A tyrosine at the end of a short run of strand residues was the landmark of this site, which also took in neighbouring loops and a helix. The target was adenosylcobinamide amidohydrolase from Sulfolobaceae, and the binder was a 73-residue minibinder. All structures and outcomes here were model predictions, and none was tested experimentally.

Target sequence: MIKKVLRYSLDKQYITLSSTLYPEGISYVDNIVLVIVDKNYCNTNPWTDIMQYVNENSVAFMTASEKFIFEKYDGKIKIFLSAGIGESGEDAGCTINIGVFLDFSLNINGLVDLVRTVTEAKCGALRDLSLPYTGTASDAVAVGSLAGNEYFSGPSTELGKRIAKIVREKIKELLT

Starting binder: NDDDDDDDDGDESPAIENDIQAIRKLIVIILRLIAAIASASPEERLFLILRLQNAIRLFRYHVERLRERLREQ

The two are predicted to dock like this:
């Protein structure tokens, strides 16, 4: 059962690479849809529960967790996180969803590199908490930027270090 | 499109109207994307095609949902 739907405006469009239920692959995104479900949620076709709430510029996340944030950093970095470790481990409440939207000008390789940066930060946060896994079965990520030519955003770049620090610390905050 | 968000009393009309309005909006978006693809540079064209695929996926969702709702009447 769907308990609640939240929407966050990004206030501009970002070219976004995502592993979410919507959109597939690459699209323009200007809003985040968070669909909050109960802990007993079970649907073999979760797309039908998501698609009714999205428009063509949405990115949609699903969780049973009530621990989530949407925050802006440095005037140029927007971060969405929802995180929960449920007791059963198989339910929608056991998920870590990450959205990072940047007022920087990455190309497609830069977006792929950002997925790497964000994923390594998530794994690090779980390790910091001494958890025996690097993610959950239902984790999702979305990364977006302005159109551009910047090729790298990995953990060795200044941008990647900044993003990794924020994501790692905020996941630990949500999980504790 | 709508100020009608209520279909909790079993009336399918608001939900049907929502699907119809989404379909109308998506048709316009899809046609604009097709036109943009025709005149795009090779690099821009790939991105526009991926946007088109997502718009078509959302369009197909609303068409199928409309069909199901009309069948249930």
């Amino acid at each position: 059962m769907i308990k609640k739907v939240l929407r966050y405006s990004l206030d501009k469009q970002y070219i976004t690479l995502s592993s979410t239920l919507y959109p597939e692959g690459i699209s323009y995104v200007d809003n985040i849809v968070l669909v909050i479900v109960d802990k007993n949620y079970c649907n073999t076709n979760p797309w039908t529960d998501i698609m009714q709430y999205v428009n063509e510029n949405s990115v949609a996340f699903m969780t049973a967790s009530e621990k989530f944030i949407f925050e802006k950093y440095d005037g140029k970095i927007k971060i969405f996180l929802s995180a929960g470790i449920g007791e059963s481990g198989e339910d929608a409440g056991c998920t870590i969803n990450i959205g990072v939207f940047l007022d920087f000008s990455l190309n497609i390789n830069g977006l792929v590199d950002l997925v790497r940066t964000v994923t390594e930060a998530k794994c690090g946060a779980l390790r910091d908490l001494s958890l025996p896994y690097t993610g959950t079965a239902s984790d999702a990520v979305a990364v977006g930027s302005l159109a551009g030519n910047e090729y790298f955003s990995g953990p060795s770049t200044e941008l990647g270090k900044r993003i990794a620090k924020i994501v790692r610390e905020k996941i630990k905050e949500l999980l504790t | 499109n709508d100020d009608d968000d209520d279909d909790d009393d079993g009336d399918e009309s608001p939900a049907i109207e929502n699907d119809i309005q989404a379909i109308r909006k998506l048709i316009v978006i899809i046609l604009r994307l097709i036109a943009a693809i025709a005149s795009a540079s090779p690099e821009e064209r790939l991105f526009l095609i991926l946007r088109l695929q997502n718009a078509i996926r959302l369009f197909r969702y609303h068409v199928e949902r409309l069909r199901e709702r009309l069948r249930e009447q």

The binder's second helix made most of the initial contacts, running from Phe47 on the target's strands, through Asn54 at a loop, to Leu58 and Tyr61 near the target's helix. Its first helix reached the target's Glu56. Each design was compared with its parent, the best binder up to that point.

Under Arg51 to Leu, Ala55 to Gly and Tyr61 to Ala, predicted affinity moved downward. Arg51 had rested on the target's Tyr28, Tyr61 had covered its Thr48, Met51 and Gln52, and Ala55 had only grazed its Tyr22. The variant could not be placed reliably. Losing the ring at 61 and putting a flexible glycine into a helix were both plausible costs.

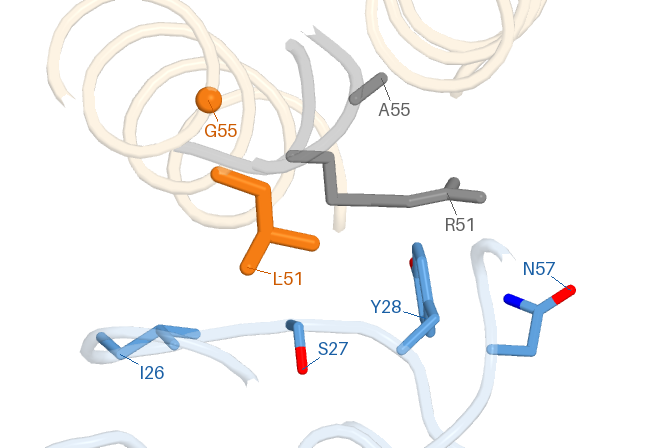
Arg51 to Leu and Ala55 to Gly near the target's Ser27 and Tyr28, with old side chains gray, new ones orange and target residues blue. Only one of the repeated predictions is pictured each time, with dashes for its possible hydrogen bonds; only those that persist from model to model count as bonds in the text.

Carrying Phe47 to Gly and Leu58 to Lys, the binder was predicted to be weaker than the parent. Phe47 had spanned the target's Ile15, Ile26, Ser27 and Tyr28, while Leu58 had nestled against its Met51, Val54, Asn55 and Glu56. No dependable pose emerged, perhaps because one hydrophobic contact lost its side chain just as the other acquired a charge.

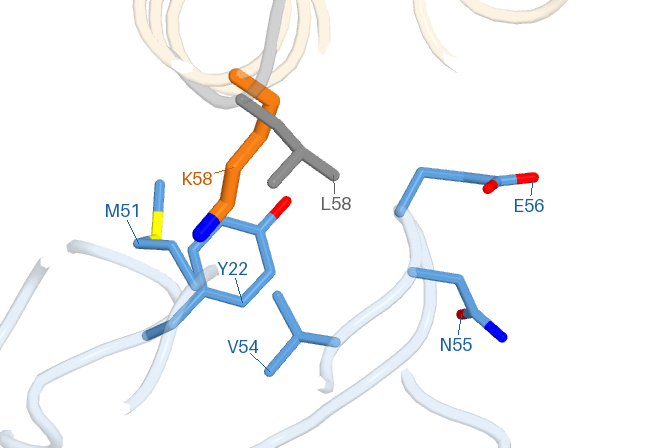
Leu58 to Lys, laid onto the parent's pose, near the target's Met51, Val54 and Glu56.

With Lys25 to Leu and Arg65 to Gln, computed binding came out weaker than for the parent. Lys25 had formed a salt bridge with the target's Glu56, which leucine could not do, and Arg65 had brushed its Gln52. The new binding mode was uncertain, so lost charge pairing was only a possible explanation.

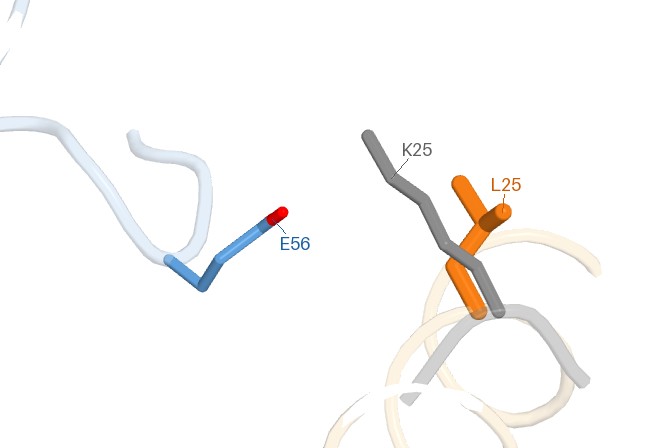
Lys25 to Leu, laid onto the parent's pose, beside the target's Glu56.

Leu26 to Phe, Asn54 to Gln and Arg65 to Gln gave a worse binder in the prediction. Leu26 and Arg65 had been peripheral, but Asn54 had fitted against the target's Tyr22, Pro23 and Glu24, hydrogen bonding to the Glu24 backbone. Glutamine's extra carbon may have pushed the amide out of place, though no trustworthy pose confirmed this.

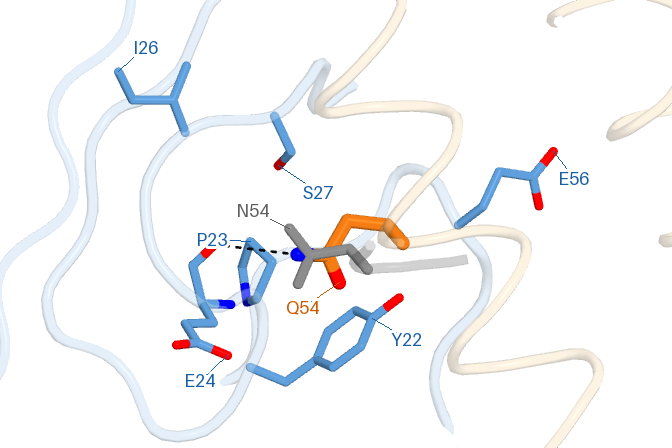
Asn54 to Gln beside the target's Tyr22, Pro23 and Glu24.

Under Phe47 to Ala, Tyr61 to Pro and Arg65 to Trp, modelled affinity fell. The design removed the rings lying on the target's strands and helix, and put bulk beside its Gln52. Proline also tends to break a helix. Any of these could have contributed, and the complex was left unresolved.

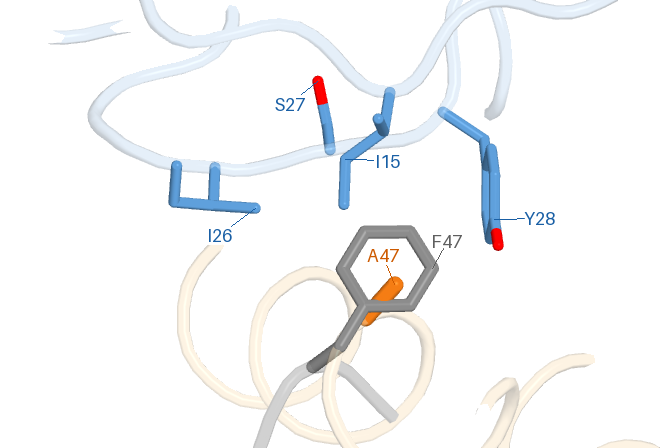
Phe47 to Ala near the target's Ile15, Ile26 and Tyr28.

Carrying Leu50 to Gln and Leu58 to Ile, the binder was predicted to be much like the parent. Gln50 kept leucine's contact with the target's Ile26 and added a hydrogen bond to its Glu24 backbone. Ile58 traded the target's Met51 and Glu56 for Tyr22, retaining Val54 and Asn55. The binder's Arg51 gained contact with the target's Ser27, but Lys25 lost its salt bridge. Gains and losses apparently cancelled, and the parent stayed.

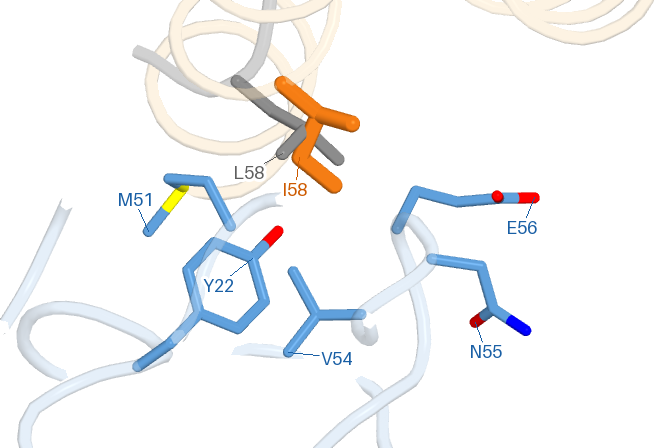
Leu58 to Ile among the target's Tyr22, Met51, Val54 and Asn55.

With Leu50 to Ile, Arg51 to Tyr and Arg65 to Asp, predicted binding came out about equal to the parent's. The old residues had touched the target's Ile26, Tyr28 and, faintly, Gln52. Their replacements could not be located with confidence, leaving the tie unexplained, and none was kept.

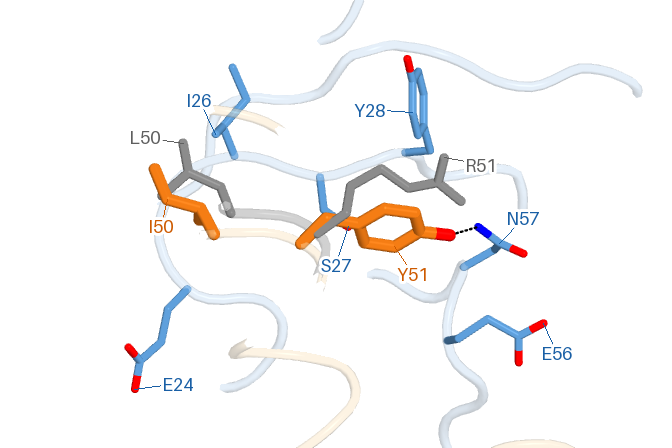
Arg51 to Tyr and Leu50 to Ile near the target's Ile26, Ser27 and Tyr28.

Phe47 to Met and Leu50 to Val brought no real change in computed binding. Both positions had lain against the target's Ile26 and both stayed hydrophobic, hinting that a ring at 47 was dispensable. The pose was uncertain, however, and the starting design remained the parent.

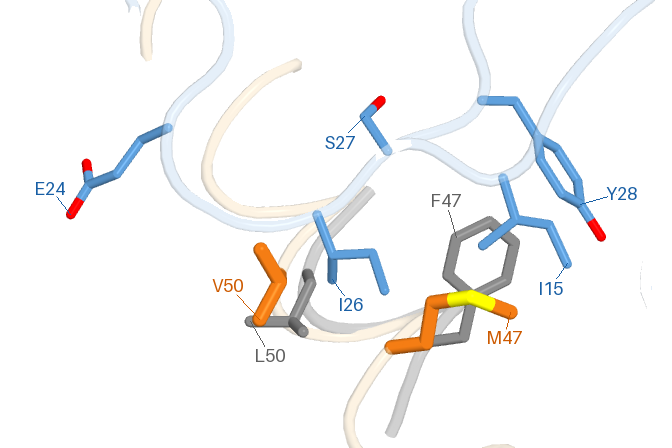
Phe47 to Met and Leu50 to Val near the target's Ile15, Ile26 and Tyr28.

Under Phe47 to Val and Tyr61 to Phe, predicted affinity moved upward, making this the new parent. Val47 kept only the target's Tyr28 from phenylalanine's broad footprint, while the binder's Arg51 picked up the target's Ser27. Phe61 covered the target's Thr48, Met51 and Gln52 as tyrosine had, so the hydroxyl seemed unnecessary. A smaller residue at 47 may have let the helix settle better, but the contacts did not clearly explain the gain.

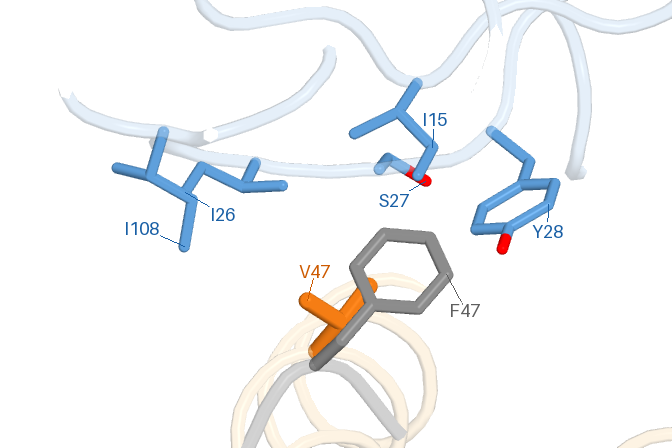
Phe47 to Val near the target's Ile15, Ile26 and Tyr28.

Carrying Val47 to Ala, Arg51 to Gln and Arg57 to Lys, the binder was expected to be weaker than the parent. Val47 had touched the target's Tyr28, and Arg51 its Ser27 and Tyr28. Arg57 had hydrogen bonded to the target's Leu21 backbone and paired with its Glu24. Shortening all these side chains may have left too little contact, though no reliable structure was obtained.

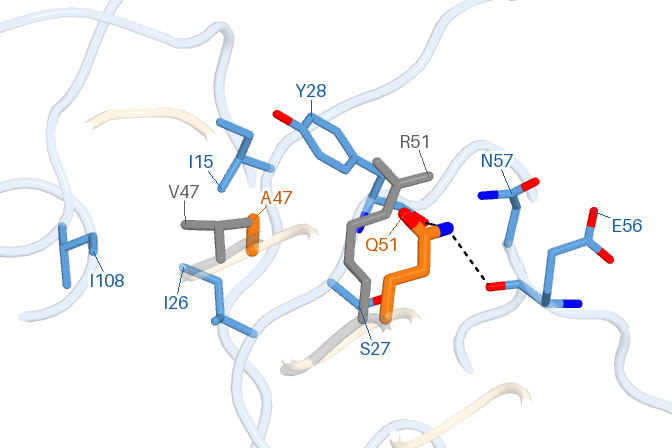
Arg51 to Gln and Val47 to Ala near the target's Ile26, Ser27 and Tyr28.

With Asp19 to Leu and Arg51 to His, modelled binding came out far stronger than for the parent, and both were carried forward. Position 19 made no lasting target contact before or after. Where arginine had simply leaned on the target's Ser27 and Tyr28, His51 hydrogen bonded to Ser27, Asn57 and the Tyr28 backbone while still packing on Tyr28. A compact ring able to donate and accept hydrogen bonds seemed well suited to this polar strand edge.

Nearby, the binder's Leu48 reached the target's Tyr28, and Asn54 gained a backbone hydrogen bond to the target's Tyr22 while giving up packing on Glu24. The binder's Arg57 packed on that glutamate and released the target's Leu21. Histidine was the likelier cause of the gain, though Leu19 could have helped indirectly.

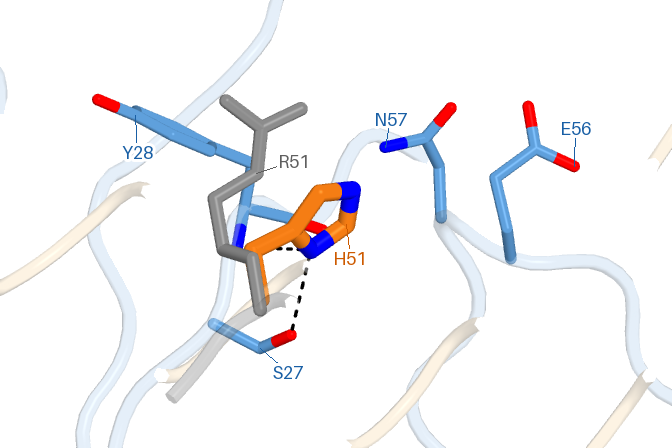
Arg51 to His beside the target's Ser27, Tyr28 and Asn57.

His51 to Arg and Phe61 to Tyr gave a far worse binder in the prediction. Arg51 packed on the target's Ser27 and Tyr28 without histidine's hydrogen bonds. The binder's Leu48 lost the target's Tyr28, and Asn54 swapped its bond to the target's Tyr22 for packing on Glu24. Since Tyr61 touched the same residues as phenylalanine and Leu19 was still present, the result pointed toward His51 without isolating it.

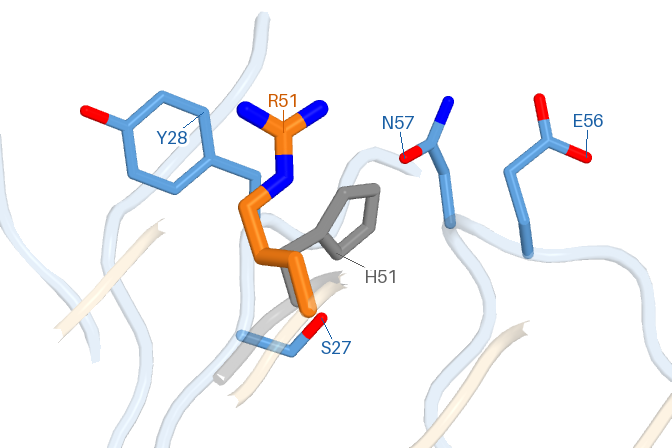
His51 to Arg beside the target's Ser27, Tyr28 and Asn57.

Under Ile29 to Asn and Asn54 to Trp, computed affinity dropped steeply. Ile29 had packed on the target's Glu56. Asn54 had been hydrogen bonded to the target's Tyr22, Glu24 and Ser27, and tucked against its Pro23. Tryptophan was probably too large for that space and unable to replace the amide's bonds, but the variant had no convincing pose.

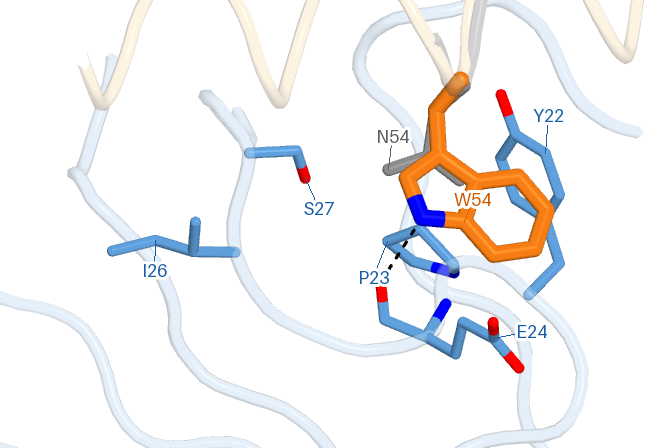
Asn54 to Trp near the target's Tyr22, Pro23, Glu24 and Ser27.

Carrying Leu58 to Phe and Arg65 to Glu, the binder was predicted to be much weaker than the parent. Phe58 gained the target's Tyr22 and lost Glu56, while Glu65 dropped the hydrogen bond that arginine had by then made to the target's Gln52. The binder shifted: Phe61 left the target's Gln52 and met its Trp47, and Val47 lost the target's Ile26, which it had reached in the parent. The bulkier ring at 58 may have levered the helix out of position.

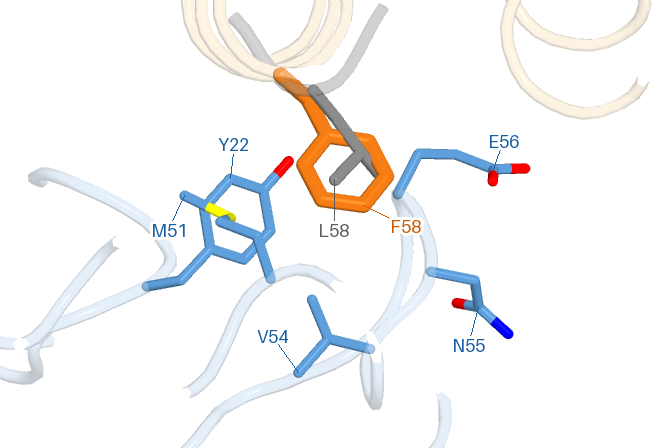
Leu58 to Phe among the target's Tyr22, Met51, Val54 and Asn55.

With Ile29 to Val, Asn54 to Gln and Leu58 to Lys, predicted binding came out far weaker than for the parent. The design trimmed the residue against the target's Glu56, lengthened the amide at its Tyr22 loop and put a charge by its Met51 and Val54. No pose was dependable. Every design replacing Asn54 had now scored lower, although always alongside other substitutions.

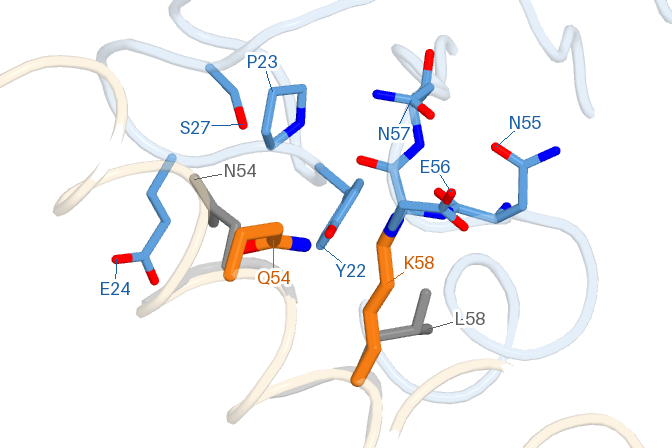
Asn54 to Gln and Leu58 to Lys, laid onto the parent's pose, near the target's Tyr22, Glu24 and Glu56.

Arg57 to Asn and Leu58 to Lys left modelled binding essentially unchanged. Asn57 gave up arginine's packing and salt bridge with the target's Glu24. In a different pose, Lys58 took over that salt bridge and lay against the target's Tyr22, leaving Met51 and Val54 behind. Finding an acidic partner may have made the lysine tolerable here. The parent was retained.

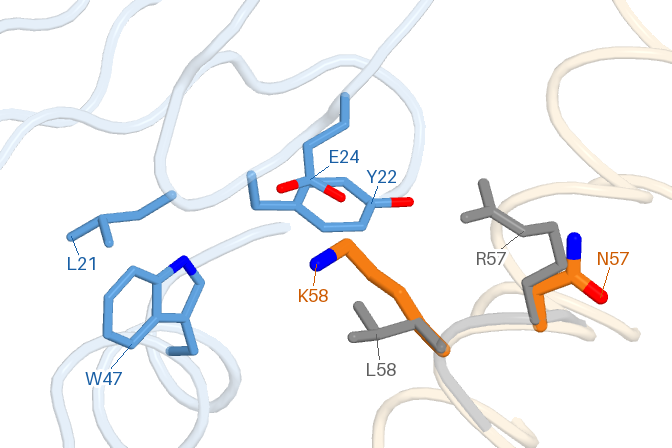
Leu58 to Lys and Arg57 to Asn, with the old binder laid onto the new pose, near the target's Tyr22 and Glu24.

Under Ala22 to Lys, Lys25 to Arg and Ile49 to Glu, predicted affinity rose, and all were kept. None of the old residues held a steady target contact in the parent. Lys22 hydrogen bonded to the target's Gln52 backbone, Arg25 restored the salt bridge to its Glu56, and Glu49 stayed clear of the interface. The long basic side chains plausibly helped by tying the first helix to the target, though their shares could not be separated.

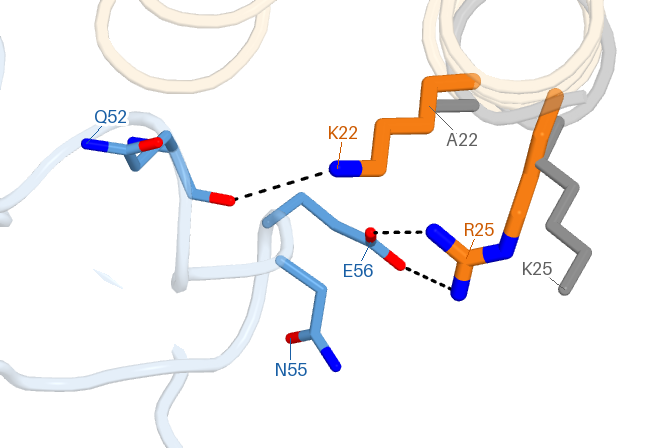
Lys25 to Arg and Ala22 to Lys near the target's Gln52, Asn55 and Glu56.

That design was the best overall, with a confidently modelled interface and far stronger predicted binding than the start.

Final binder: NDDDDDDDDGDESPAIENLIQKIRRLIVIILRLIAAIASASPEERLVLELHLQNAIRLFRFHVERLRERLREQ

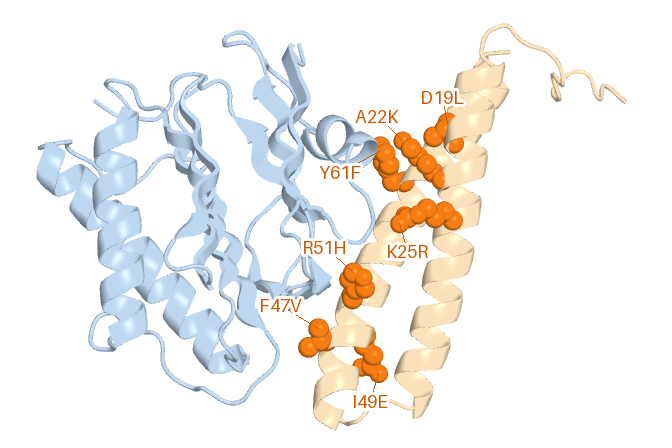
The final complex, with the target pale blue, the binder pale orange and side chains that differ from the start as orange spheres.

The predictions favored a polar centre flanked by hydrophobic packing. At the centre, the binder's His51 hydrogen bonded to the target's Ser27 and Tyr28 backbone, and Asn54 fitted its Tyr22 to Glu24 loop. On one side, aliphatic residues at binder positions 47, 48 and 50 covered the target's Ile15, Ile26 and Tyr28, with valine sufficient at 47. On the other, leucine at 58 and phenylalanine at 61 packed around the target's Met51. Around the rim, the favored binder had basic residues at 22, 25 and 57, facing the target's Gln52 backbone, Glu56 and Glu24, with Ile29 also against Glu56.

On the evidence of combined substitutions, the predictions argued against larger residues at binder position 54, a return to arginine at 51, a ring at 58, glycine or alanine at 47, loss of the ring at 61, and glycine or proline within the binding helix.